Sequence edits to a minibinder against a DUF2513 domain-containing protein

The starting design is a 64-residue minibinder that lays two helices against a DUF2513 domain-containing protein from Hyphomicrobiales. All structures and outcomes here are computed predictions, not laboratory measurements.

Target sequence: MQQYESIYDYSHWKAHGLPIPTRHIRNIDVKHDINLVRQIMIQLRDKPDLKPAPVLVDGYEPLLVARHMERLHAAGLVEGNVSRTLGSAAPLVLATDLSLEGHTFLAALENKQVWTKLKEALSPDELASLPVKKLSEVAVELAVQWAKRKLGLAD

Starting design: ELKRFLTALIVLTVIFIYDVSELIAKGTAKSARKIARKTRDFSTFLRRFLRKLPRFLRRERARQ

This is the structural model for those sequences.
């Protein structure tokens, strides 16, 4: 038998009745929802206190929100504690605030001129597929350049 | 660390000032509500930032 099961072949796994790996489901993959990221970050900016709390976003499944929260926390954009609830299959981020980097990233996303430059610099596929840490670094760099121009410190 | 910190603070402040200036130029009731919201958000950020600043400075000194 020369054919191998591919780890990327969902239809092969399903056809043989094998369980889909949890990592594969959770990391279907690398694409993130920029609108969900924005809404999470707005909710955290609007959070009235610094008490650790889970994040829920209307119109999004809690598991999808939890996966985005893990990426945001790992990228250093969200401050909070990672908690494993009893009976939970996935870590839950109990968020307290945006980090300084997170505040800057959200501000860049909300600035029309910076957002326009970000869309010029990155293709739609790159906006969806870049790790959120890299996306935030590009956005902040563009915001720095924009701010320097407004202050008269750059060409 | 400190350079990144000051850069972020400066960027956030410039974005806030420019956003508010643009909303003032529009001069609508809807934009007035947006100005109030942005001002509250920036004020909240500054208060939280100032509470964190002593801990941040202690950690920077410990690294020196």
């Amino acid at each position: 038998m020369q054919q191998y099961e591919s780890i990327y072949d969902y239809s092969h796994w399903k056809a043989h009745g094998l369980p889909i790996p949890t990592r594969h489901i959770r990391n279907i993959d690398v694409k993130h929802d920029i609108n969900l990221v924005r809404q999470i970050m707005i909710q955290l900016r609007d959070k009235p206190d610094l008490k650790p709390a889970p994040v829920l976003v209307d119109g999004y499944e809690p598991l999808l929100v939890a996966r985005h929260m893990e990426r945001l926390h790992a990228a250093g954009l969200v401050e909070g504690n990672v908690s494993r609830t009893l009976g939970s299959a996935a870590p839950l981020v109990l968020a307290t605030d945006l980090s300084l980097e997170g505040h800057t990233f959200l501000a860049a996303l909300e600035n029309k001129q910076v957002w326009t430059k970000l869309k010029e610099a990155l293709s739609p596929d790159e906006l969806a597929s870049l790790p959120v840490k890299k996306l935030s670094e590009v956005a902040v760099e563009l915001a720095v350049q924009w701010a320097k121009r407004k202050l008269g410190l750059a060409d | 660390e400190l350079k990144r910190f000051l850069t972020a603070l400066i960027v956030l402040t410039v974005i806030f000032i420019y956003d508010v200036s643009e909303l003032i130029a529009k001069g609508t009731a809807k934009s007035a509500r947006k100005i109030a919201r942005k001002t509250r958000d920036f004020s909240t950020f500054l208060r939280r930032f100032l509470r964190k600043l002593p801990r941040f400075l202690r950690r920077e000194r410990a690294r020196q």

On the binder's first helix, Phe5, Ala8, Val11, Leu12, Val14, Ile15 and Tyr18 cover a largely nonpolar target surface running from Leu100 and His103 to Trp146 and Leu151, while binder Arg4 pairs with target Glu101. On the second helix, binder Phe45 rests against target Leu100 and His103, and binder Asp41, Arg48 and Lys52 meet a charged region formed by target Arg45, Asp46, Glu79 and Asp97.

Each round edits the parent sequence, meaning the best design so far. Edited residues always belong to the binder.

Round 1. The edit is valine 14 to methionine. The valine sits against target Trp146, Ala147 and Leu151. Introducing methionine gives no appreciable shift in predicted binding, and the parent sequence stands. Methionine keeps target Ala147 and Leu151 but loses Trp146, so its extra length appears to offer no advantage.

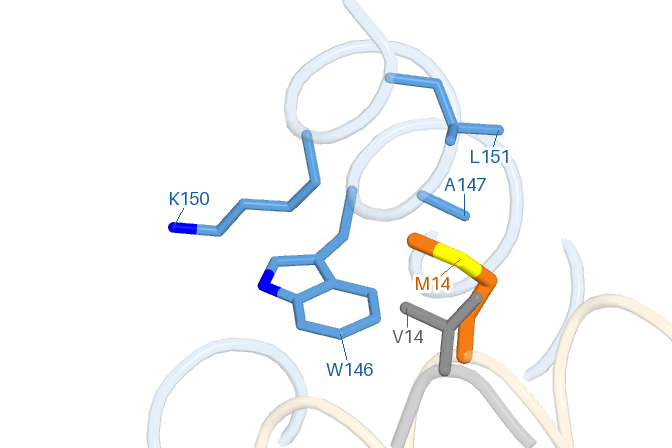
Valine 14 to methionine beside target Trp146, Ala147 and Leu151, with the old side chain gray, the new one orange and target residues blue. Dashes in these pictures mark polar contacts in a single prediction; some don't hold up in repeat predictions, and the text doesn't count them.

Round 2. The edit is aspartate 41 to asparagine. The aspartate forms a salt bridge with target Arg45 and lies near the like charge of Asp46. The likely effect is stronger predicted binding, and the edit is carried forward. Asparagine rests against target Arg45 and hydrogen bonds to Asp46. Replacing repulsion between carboxylates with a hydrogen bond from a neutral amide probably outweighs the lost salt bridge.

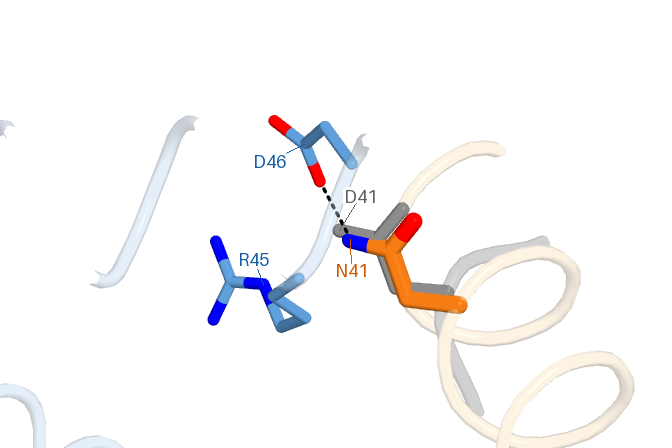
Aspartate 41 to asparagine beside target Arg45 and Asp46.

Round 3. The edit is tyrosine 18 to proline. The tyrosine lies against target Trp146 and Lys150 and hydrogen bonds to the latter. With proline, the design is expected to be a poorer binder than the parent sequence, which is retained. Proline touches target Trp146, Ala147, Lys150 and Leu151, but binder Val11 and Val14 lose some packing. Lacking a backbone amide hydrogen, proline probably distorts the first helix.

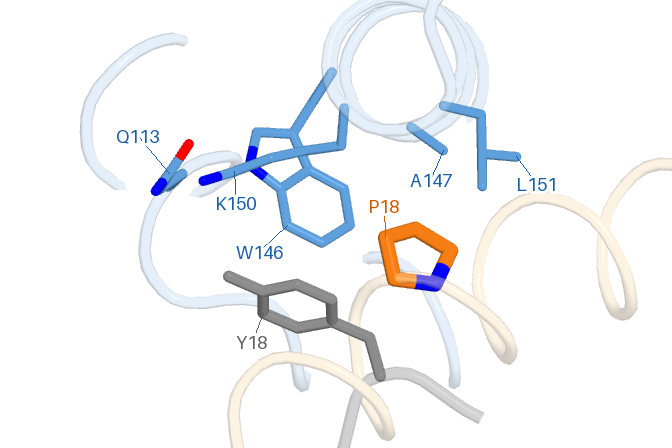
Tyrosine 18 to proline among target Trp146, Ala147, Lys150 and Leu151.

Round 4. The edits are leucine 12 to phenylalanine and asparagine 41 to histidine. The leucine touches target His103 and Thr104, and the asparagine meets Arg45 and Asp46. Together the edits make the design bind worse in the prediction, and both are dropped. Phenylalanine trades target Thr104 for Ala107, while histidine hydrogen bonds to Arg45 instead of Asp46. Binder Arg48 loses its bonds to the target backbone, and binder Lys52 its salt bridge to Asp97. Added bulk may displace the second helix, although this round cannot separate the edits.

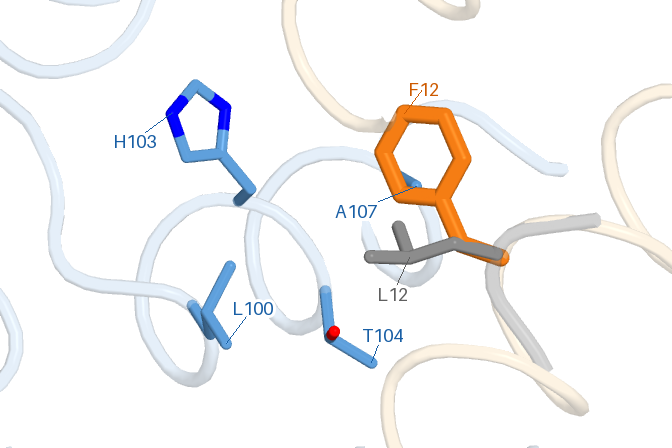
Leucine 12 to phenylalanine near target His103, Thr104 and Ala107.

Round 5. The edits are asparagine 41 to serine and phenylalanine 49 to histidine. The asparagine contacts target Arg45 and Asp46, and the phenylalanine touches Leu100. Against the parent sequence, the computed binding outcome is a wash, so neither is kept. Serine reproduces the asparagine's contacts, suggesting that another small, neutral hydrogen bond donor can serve. Histidine touches target Leu100 and His103 and hydrogen bonds to Asp97, a gain perhaps offset by binder Lys52 losing its salt bridge there.

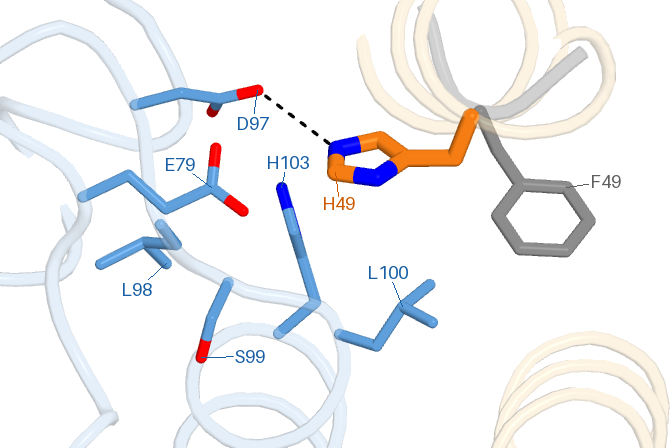
Phenylalanine 49 to histidine near target Asp97, Leu100 and His103.

Round 6. The edits are isoleucine 15 to leucine and arginine 48 to histidine. The isoleucine touches target Ala107 and Trp146. The arginine pairs with target Asp97, lies against Leu50 and hydrogen bonds to the backbone of Lys47 and Pro48. Introducing both brings a decline in predicted binding, and they are discarded. Leucine keeps the old contacts and adds target Asn111, whereas histidine engages only His103. Binder Lys52 also parts from target Asp97. The lost polar network may contribute, as may poorer packing by binder Ala8 and Val11.

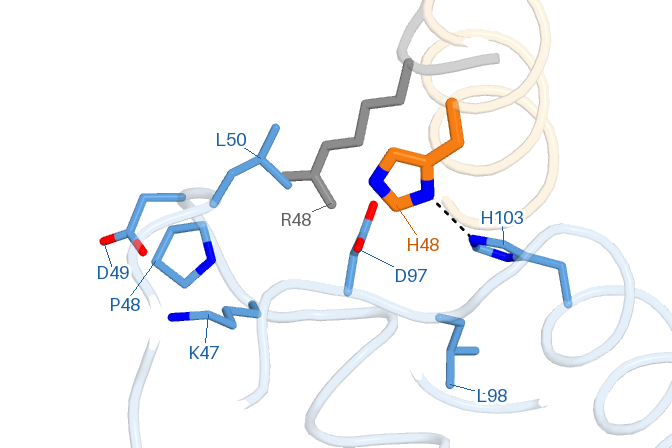
Arginine 48 to histidine among target Lys47, Pro48, Leu50, Asp97 and His103.

Round 7. The edits are phenylalanine 5 to leucine and arginine 48 to methionine. The phenylalanine touches target Leu100, and the arginine links Asp97 with the loop around Lys47. Modelled binding is likely to be neither stronger nor weaker, so the parent sequence remains. Leucine still covers target Leu100, methionine touches Ser99, and binder Lys52 loses target Asp97. The contacts do not explain why these polar losses cost so little, but the arginine appears replaceable in this combination.

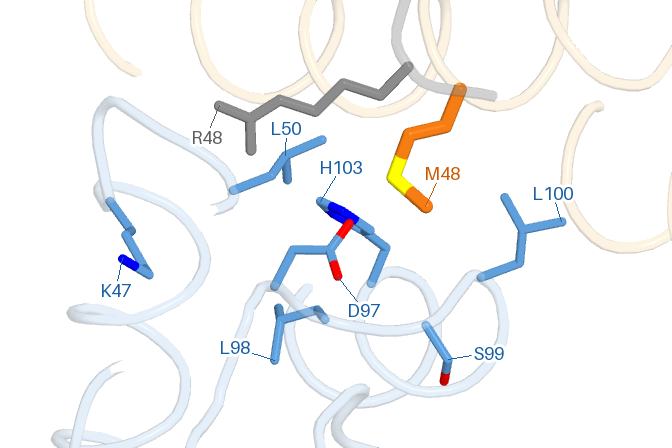
Arginine 48 to methionine near target Lys47, Leu50, Asp97 and Ser99.

Round 8. The edits are isoleucine 15 to phenylalanine and phenylalanine 45 to tyrosine. The isoleucine meets target Ala107 and Trp146, and the original phenylalanine meets Leu100 and His103. This variant is predicted to be a poorer binder than the parent sequence and is set aside. Binder Phe15 additionally reaches target Ala108, Asn111, Val114 and Ala143, while the tyrosine keeps its predecessor's partners. Broader contact need not mean better fit: the new ring may crowd its site, or the tyrosine hydroxyl may be costly to bury.

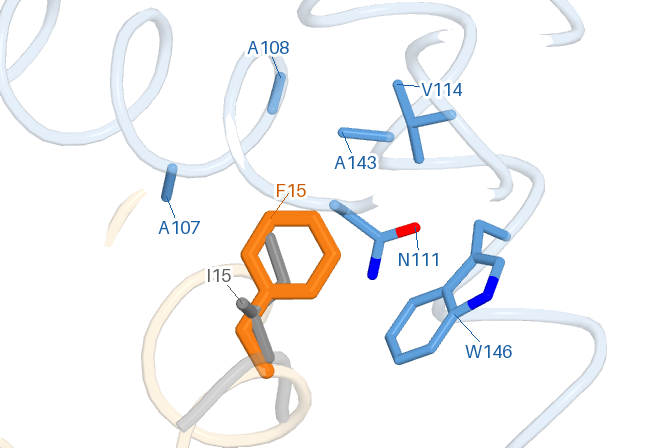
Isoleucine 15 to phenylalanine among target Ala107, Asn111, Val114, Ala143 and Trp146.

Round 9. The edits are leucine 12 to isoleucine and lysine 34 to glutamate. The leucine rests on target His103 and Thr104, while the lysine has no lasting contact with the target. The edits leave the design binding about the same in the prediction, and neither is adopted. Isoleucine keeps both partners, and glutamate likewise stays out of the interface. A nonpolar side chain of equal size seems acceptable at binder position 12.

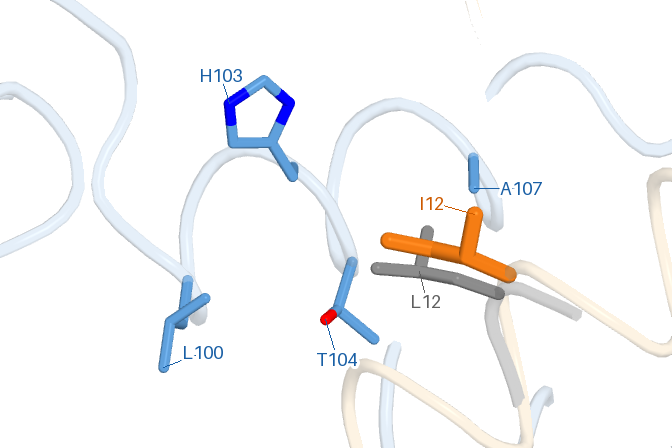
Leucine 12 to isoleucine beside target His103 and Thr104.

Round 10. The edits are leucine 12 to alanine and phenylalanine 45 to alanine. Both original residues touch target His103, with the leucine also on Thr104 and the phenylalanine on Leu100. Relative to the parent sequence, the predicted binding outcome is a large loss, and the pair is rejected. The binder can no longer be placed reliably, so its contacts are unknown. Shortening both side chains probably hollows out the centre of the interface.

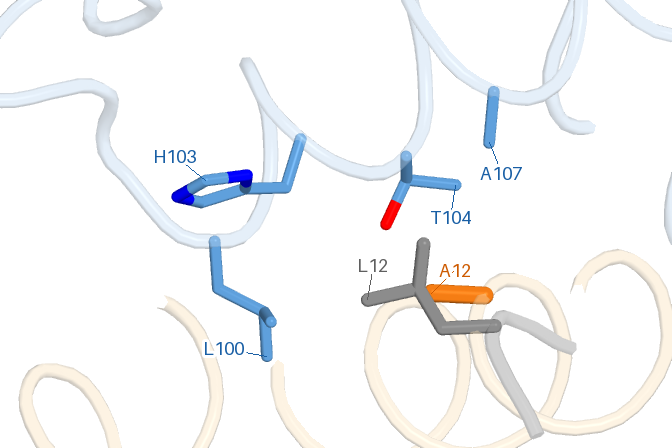
Leucine 12 to alanine with target Leu100, His103, Thr104 and Ala107.

Round 11. The edit is leucine 12 to phenylalanine, this time alone, at the contact with target His103 and Thr104. Introducing it gives a decline in computed binding, so leucine stays. As in round 4, the ring touches target His103 and Ala107 and leaves Thr104. Binder Val11 loses target Ala143, and binder Arg48 loses the backbone of target Pro48. This edit is unfavorable by itself, probably because the ring is too bulky for the site.

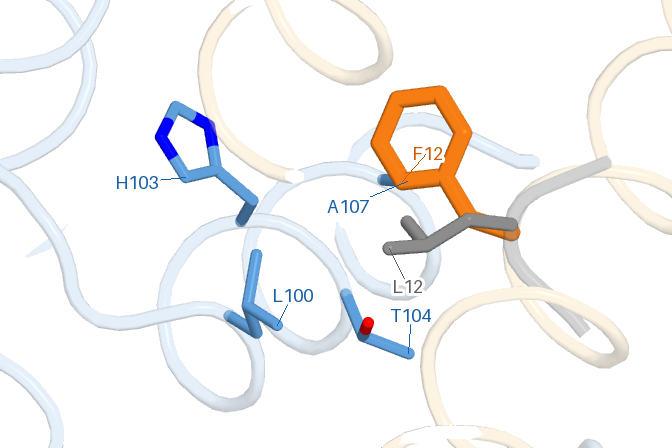
Leucine 12 to phenylalanine with target Leu100, His103, Thr104 and Ala107.

Round 12. The edit is tyrosine 18 to tryptophan. The tyrosine leans on target Trp146 and Lys150, hydrogen bonding to the lysine. The expected effect is binding that is neither stronger nor weaker, and the parent sequence is unchanged. Tryptophan preserves the packing without the hydrogen bond, which suggests that this bond contributes little.

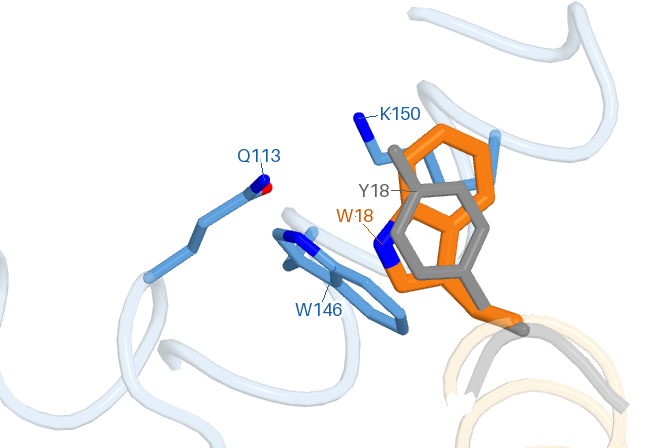
Tyrosine 18 to tryptophan near target Gln113, Trp146 and Lys150.

Round 13. The edit is arginine 51 to glutamate. The arginine only grazes target Leu50. With glutamate, predicted binding is on par with the parent sequence, which is kept. The new side chain is just as peripheral, which probably explains why reversing the charge matters so little.

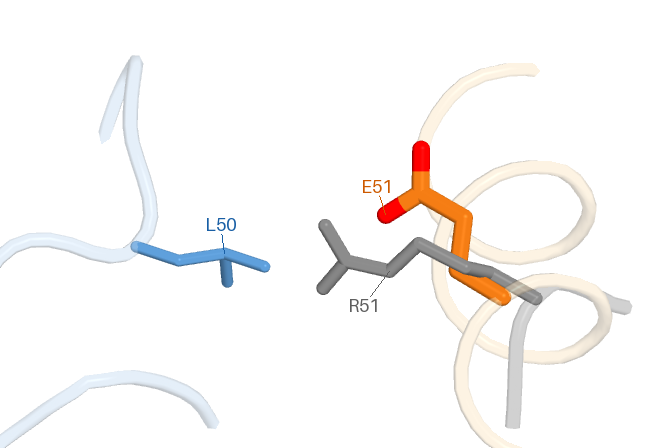
Arginine 51 to glutamate near target Leu50.

Round 14. The edits are arginine 48 to asparagine and lysine 52 to leucine. Both original residues form salt bridges with target Asp97; the lysine also pairs with Glu79, and the arginine holds the loop around Lys47. The edits make the design bind far worse in the prediction and are discarded. No dependable bound arrangement emerges. Since round 7 tolerates replacing the arginine, the likely cause is losing the lysine, or both positive charges together, opposite this acidic patch.

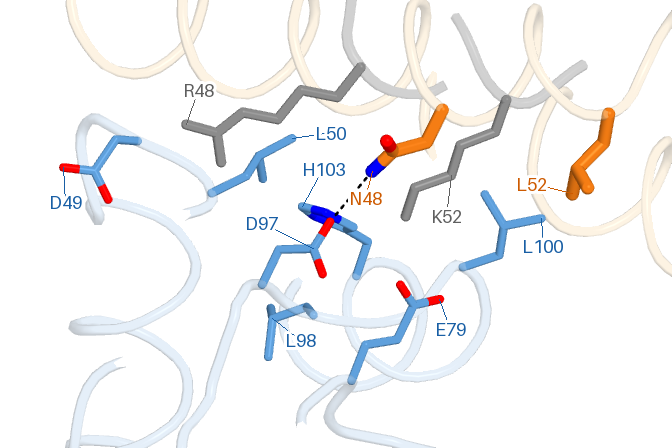
Arginine 48 to asparagine and lysine 52 to leucine with target Leu50, Glu79 and Asp97.

Round 15. The edits are isoleucine 15 to tyrosine and phenylalanine 45 to leucine. The isoleucine contacts target Ala107 and Trp146, and the phenylalanine covers Leu100 and His103. Compared with the parent sequence, the modelled binding outcome is a loss, and neither edit is kept. Tyrosine adds target Asn111, while leucine reaches only His103. Binder Arg48 loses its bonds to the target backbone, and binder Lys52 separates from target Asp97. Extra bulk on one helix, reduced bulk on the other, or both may unsettle the fit.

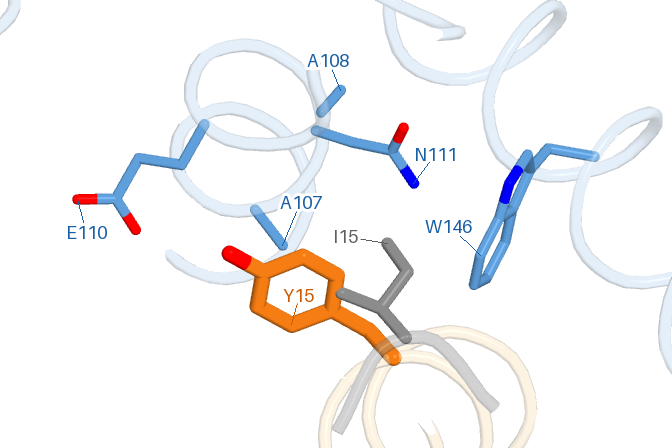
Isoleucine 15 to tyrosine near target Ala107, Asn111 and Trp146.

Round 16. The edit is asparagine 41 to proline. The asparagine touches target Arg45 and hydrogen bonds to Asp46. Introducing proline produces a steep decline in predicted binding, so asparagine stays. The binder's placement becomes uncertain. Proline cannot donate the hydrogen bond and probably disrupts the second helix just ahead of its main contact residues.

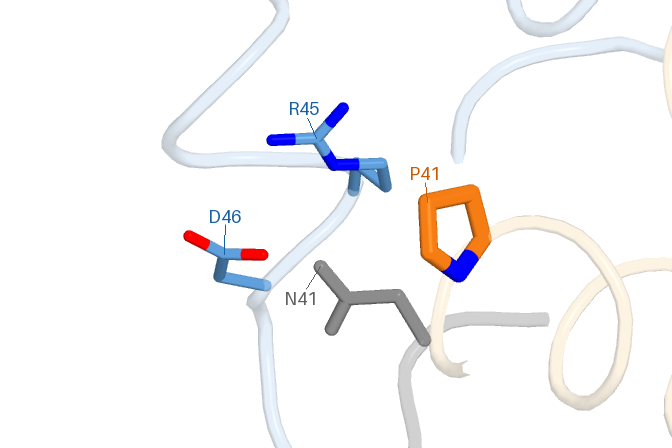
Asparagine 41 to proline, laid onto the earlier design's pose, beside target Arg45 and Asp46.

Round 17. The edits are leucine 12 to valine and tyrosine 18 to aspartate. The leucine touches target His103 and Thr104, and the tyrosine meets Trp146 and Lys150. The likely effect is stronger computed binding, and both edits enter the parent sequence. Valine only brushes target His103, Thr104 and Ala107. Aspartate stays against target Trp146, hydrogen bonds to Gln113 and forms a salt bridge with Lys150. That charge pairing may help, or the smaller valine may let the helices settle differently, as binder Arg48 now reaches target His103. Neither edit is tested alone.

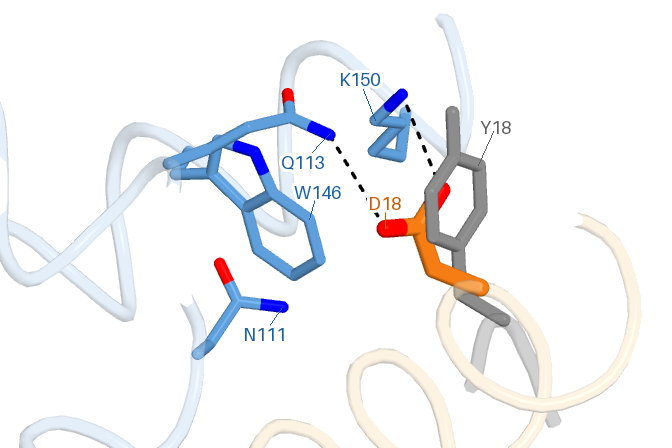
Tyrosine 18 to aspartate near target Gln113, Trp146 and Lys150.

Round 18. The edits are aspartate 18 to glycine and aspartate 19 to glutamate. The first aspartate engages target Gln113, Trp146 and Lys150, and the second hydrogen bonds to Asn111. The variant is predicted to be a better binder than the parent sequence and replaces it. Glycine makes little contact, while glutamate keeps target Asn111 and also lies against Trp146. Binder Val12, Ile15 and Ile17 gain packing on target Thr104, Ala143 and Leu151 respectively, although binder Val14 loses some. The longer glutamate and the space left by glycine may together reseat the helix, making the aspartate's salt bridge dispensable.

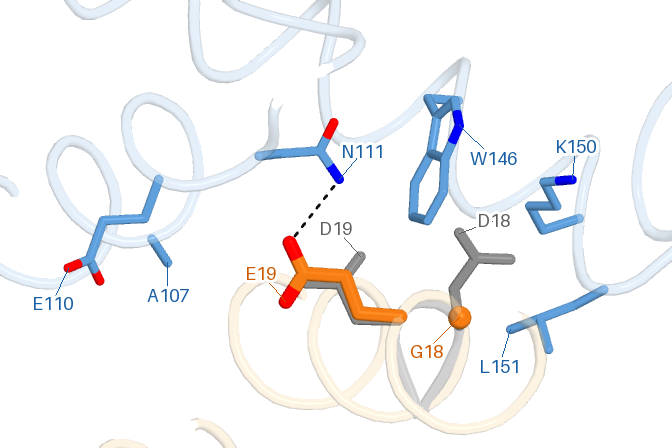
Aspartate 18 to glycine and aspartate 19 to glutamate near target Asn111, Trp146 and Lys150, with the old binder laid onto the new pose.

Round 19. The edits are glutamate 19 to aspartate and glutamate 22 to arginine. The first glutamate meets target Asn111 and Trp146, and the second forms a salt bridge with Lys150. The edits are predicted to make the design bind worse and are dropped. Aspartate retains target Asn111 but loses Trp146, and arginine touches Gln113 instead of Lys150. The shorter reach and the lost charge pairing are both plausible causes.

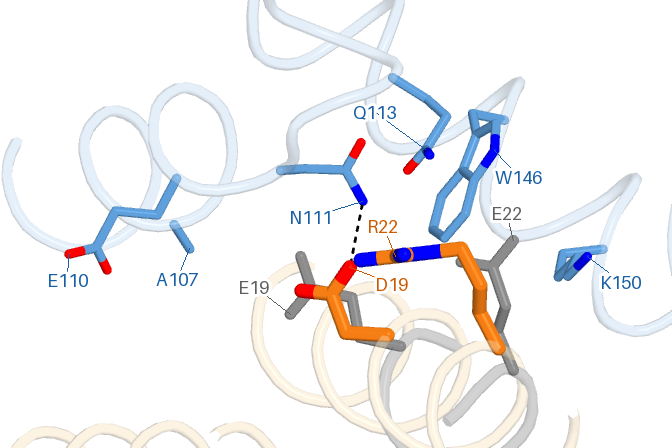
Glutamate 19 to aspartate and glutamate 22 to arginine near target Asn111, Gln113, Trp146 and Lys150.

The best design comes from round 18 and is predicted to bind far better than the starting design. Its net edits are leucine 12 to valine, tyrosine 18 to glycine, aspartate 19 to glutamate and aspartate 41 to asparagine.

Final design: ELKRFLTALIVVTVIFIGEVSELIAKGTAKSARKIARKTRNFSTFLRRFLRKLPRFLRRERARQ

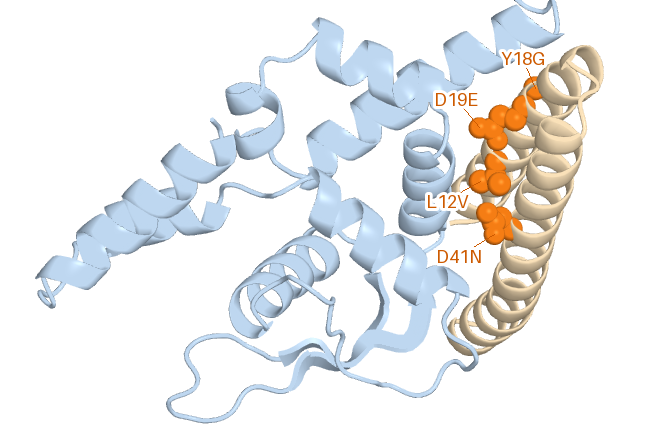
The final complex, with the target pale blue, the binder pale orange and side chains that differ from the start as orange spheres.

The predictions favor a nonpolar centre with side chains of the appropriate size. Binder position 12 accepts valine, leucine or isoleucine near target Thr104, but phenylalanine is disfavored. Binder Ile15 against target Ala107 and binder Phe45 against target His103 are worth keeping, although their replacements are tested only in paired edits.

Around this centre, the predictions favor matching the target's local charge. Binder position 41 suits a small, neutral, polar residue beside target Arg45 and Asp46. Binder Lys52, supported by Arg48, supplies positive charge to the patch at target Glu79 and Asp97. Binder Glu19 spans target Asn111 and Trp146, and binder Glu22 pairs with target Lys150; with these in place, position 18 needs no side chain. The changes to avoid are proline within either helix, shrinking binder positions 12 and 45 to alanine together, and removing both positive charges from positions 48 and 52.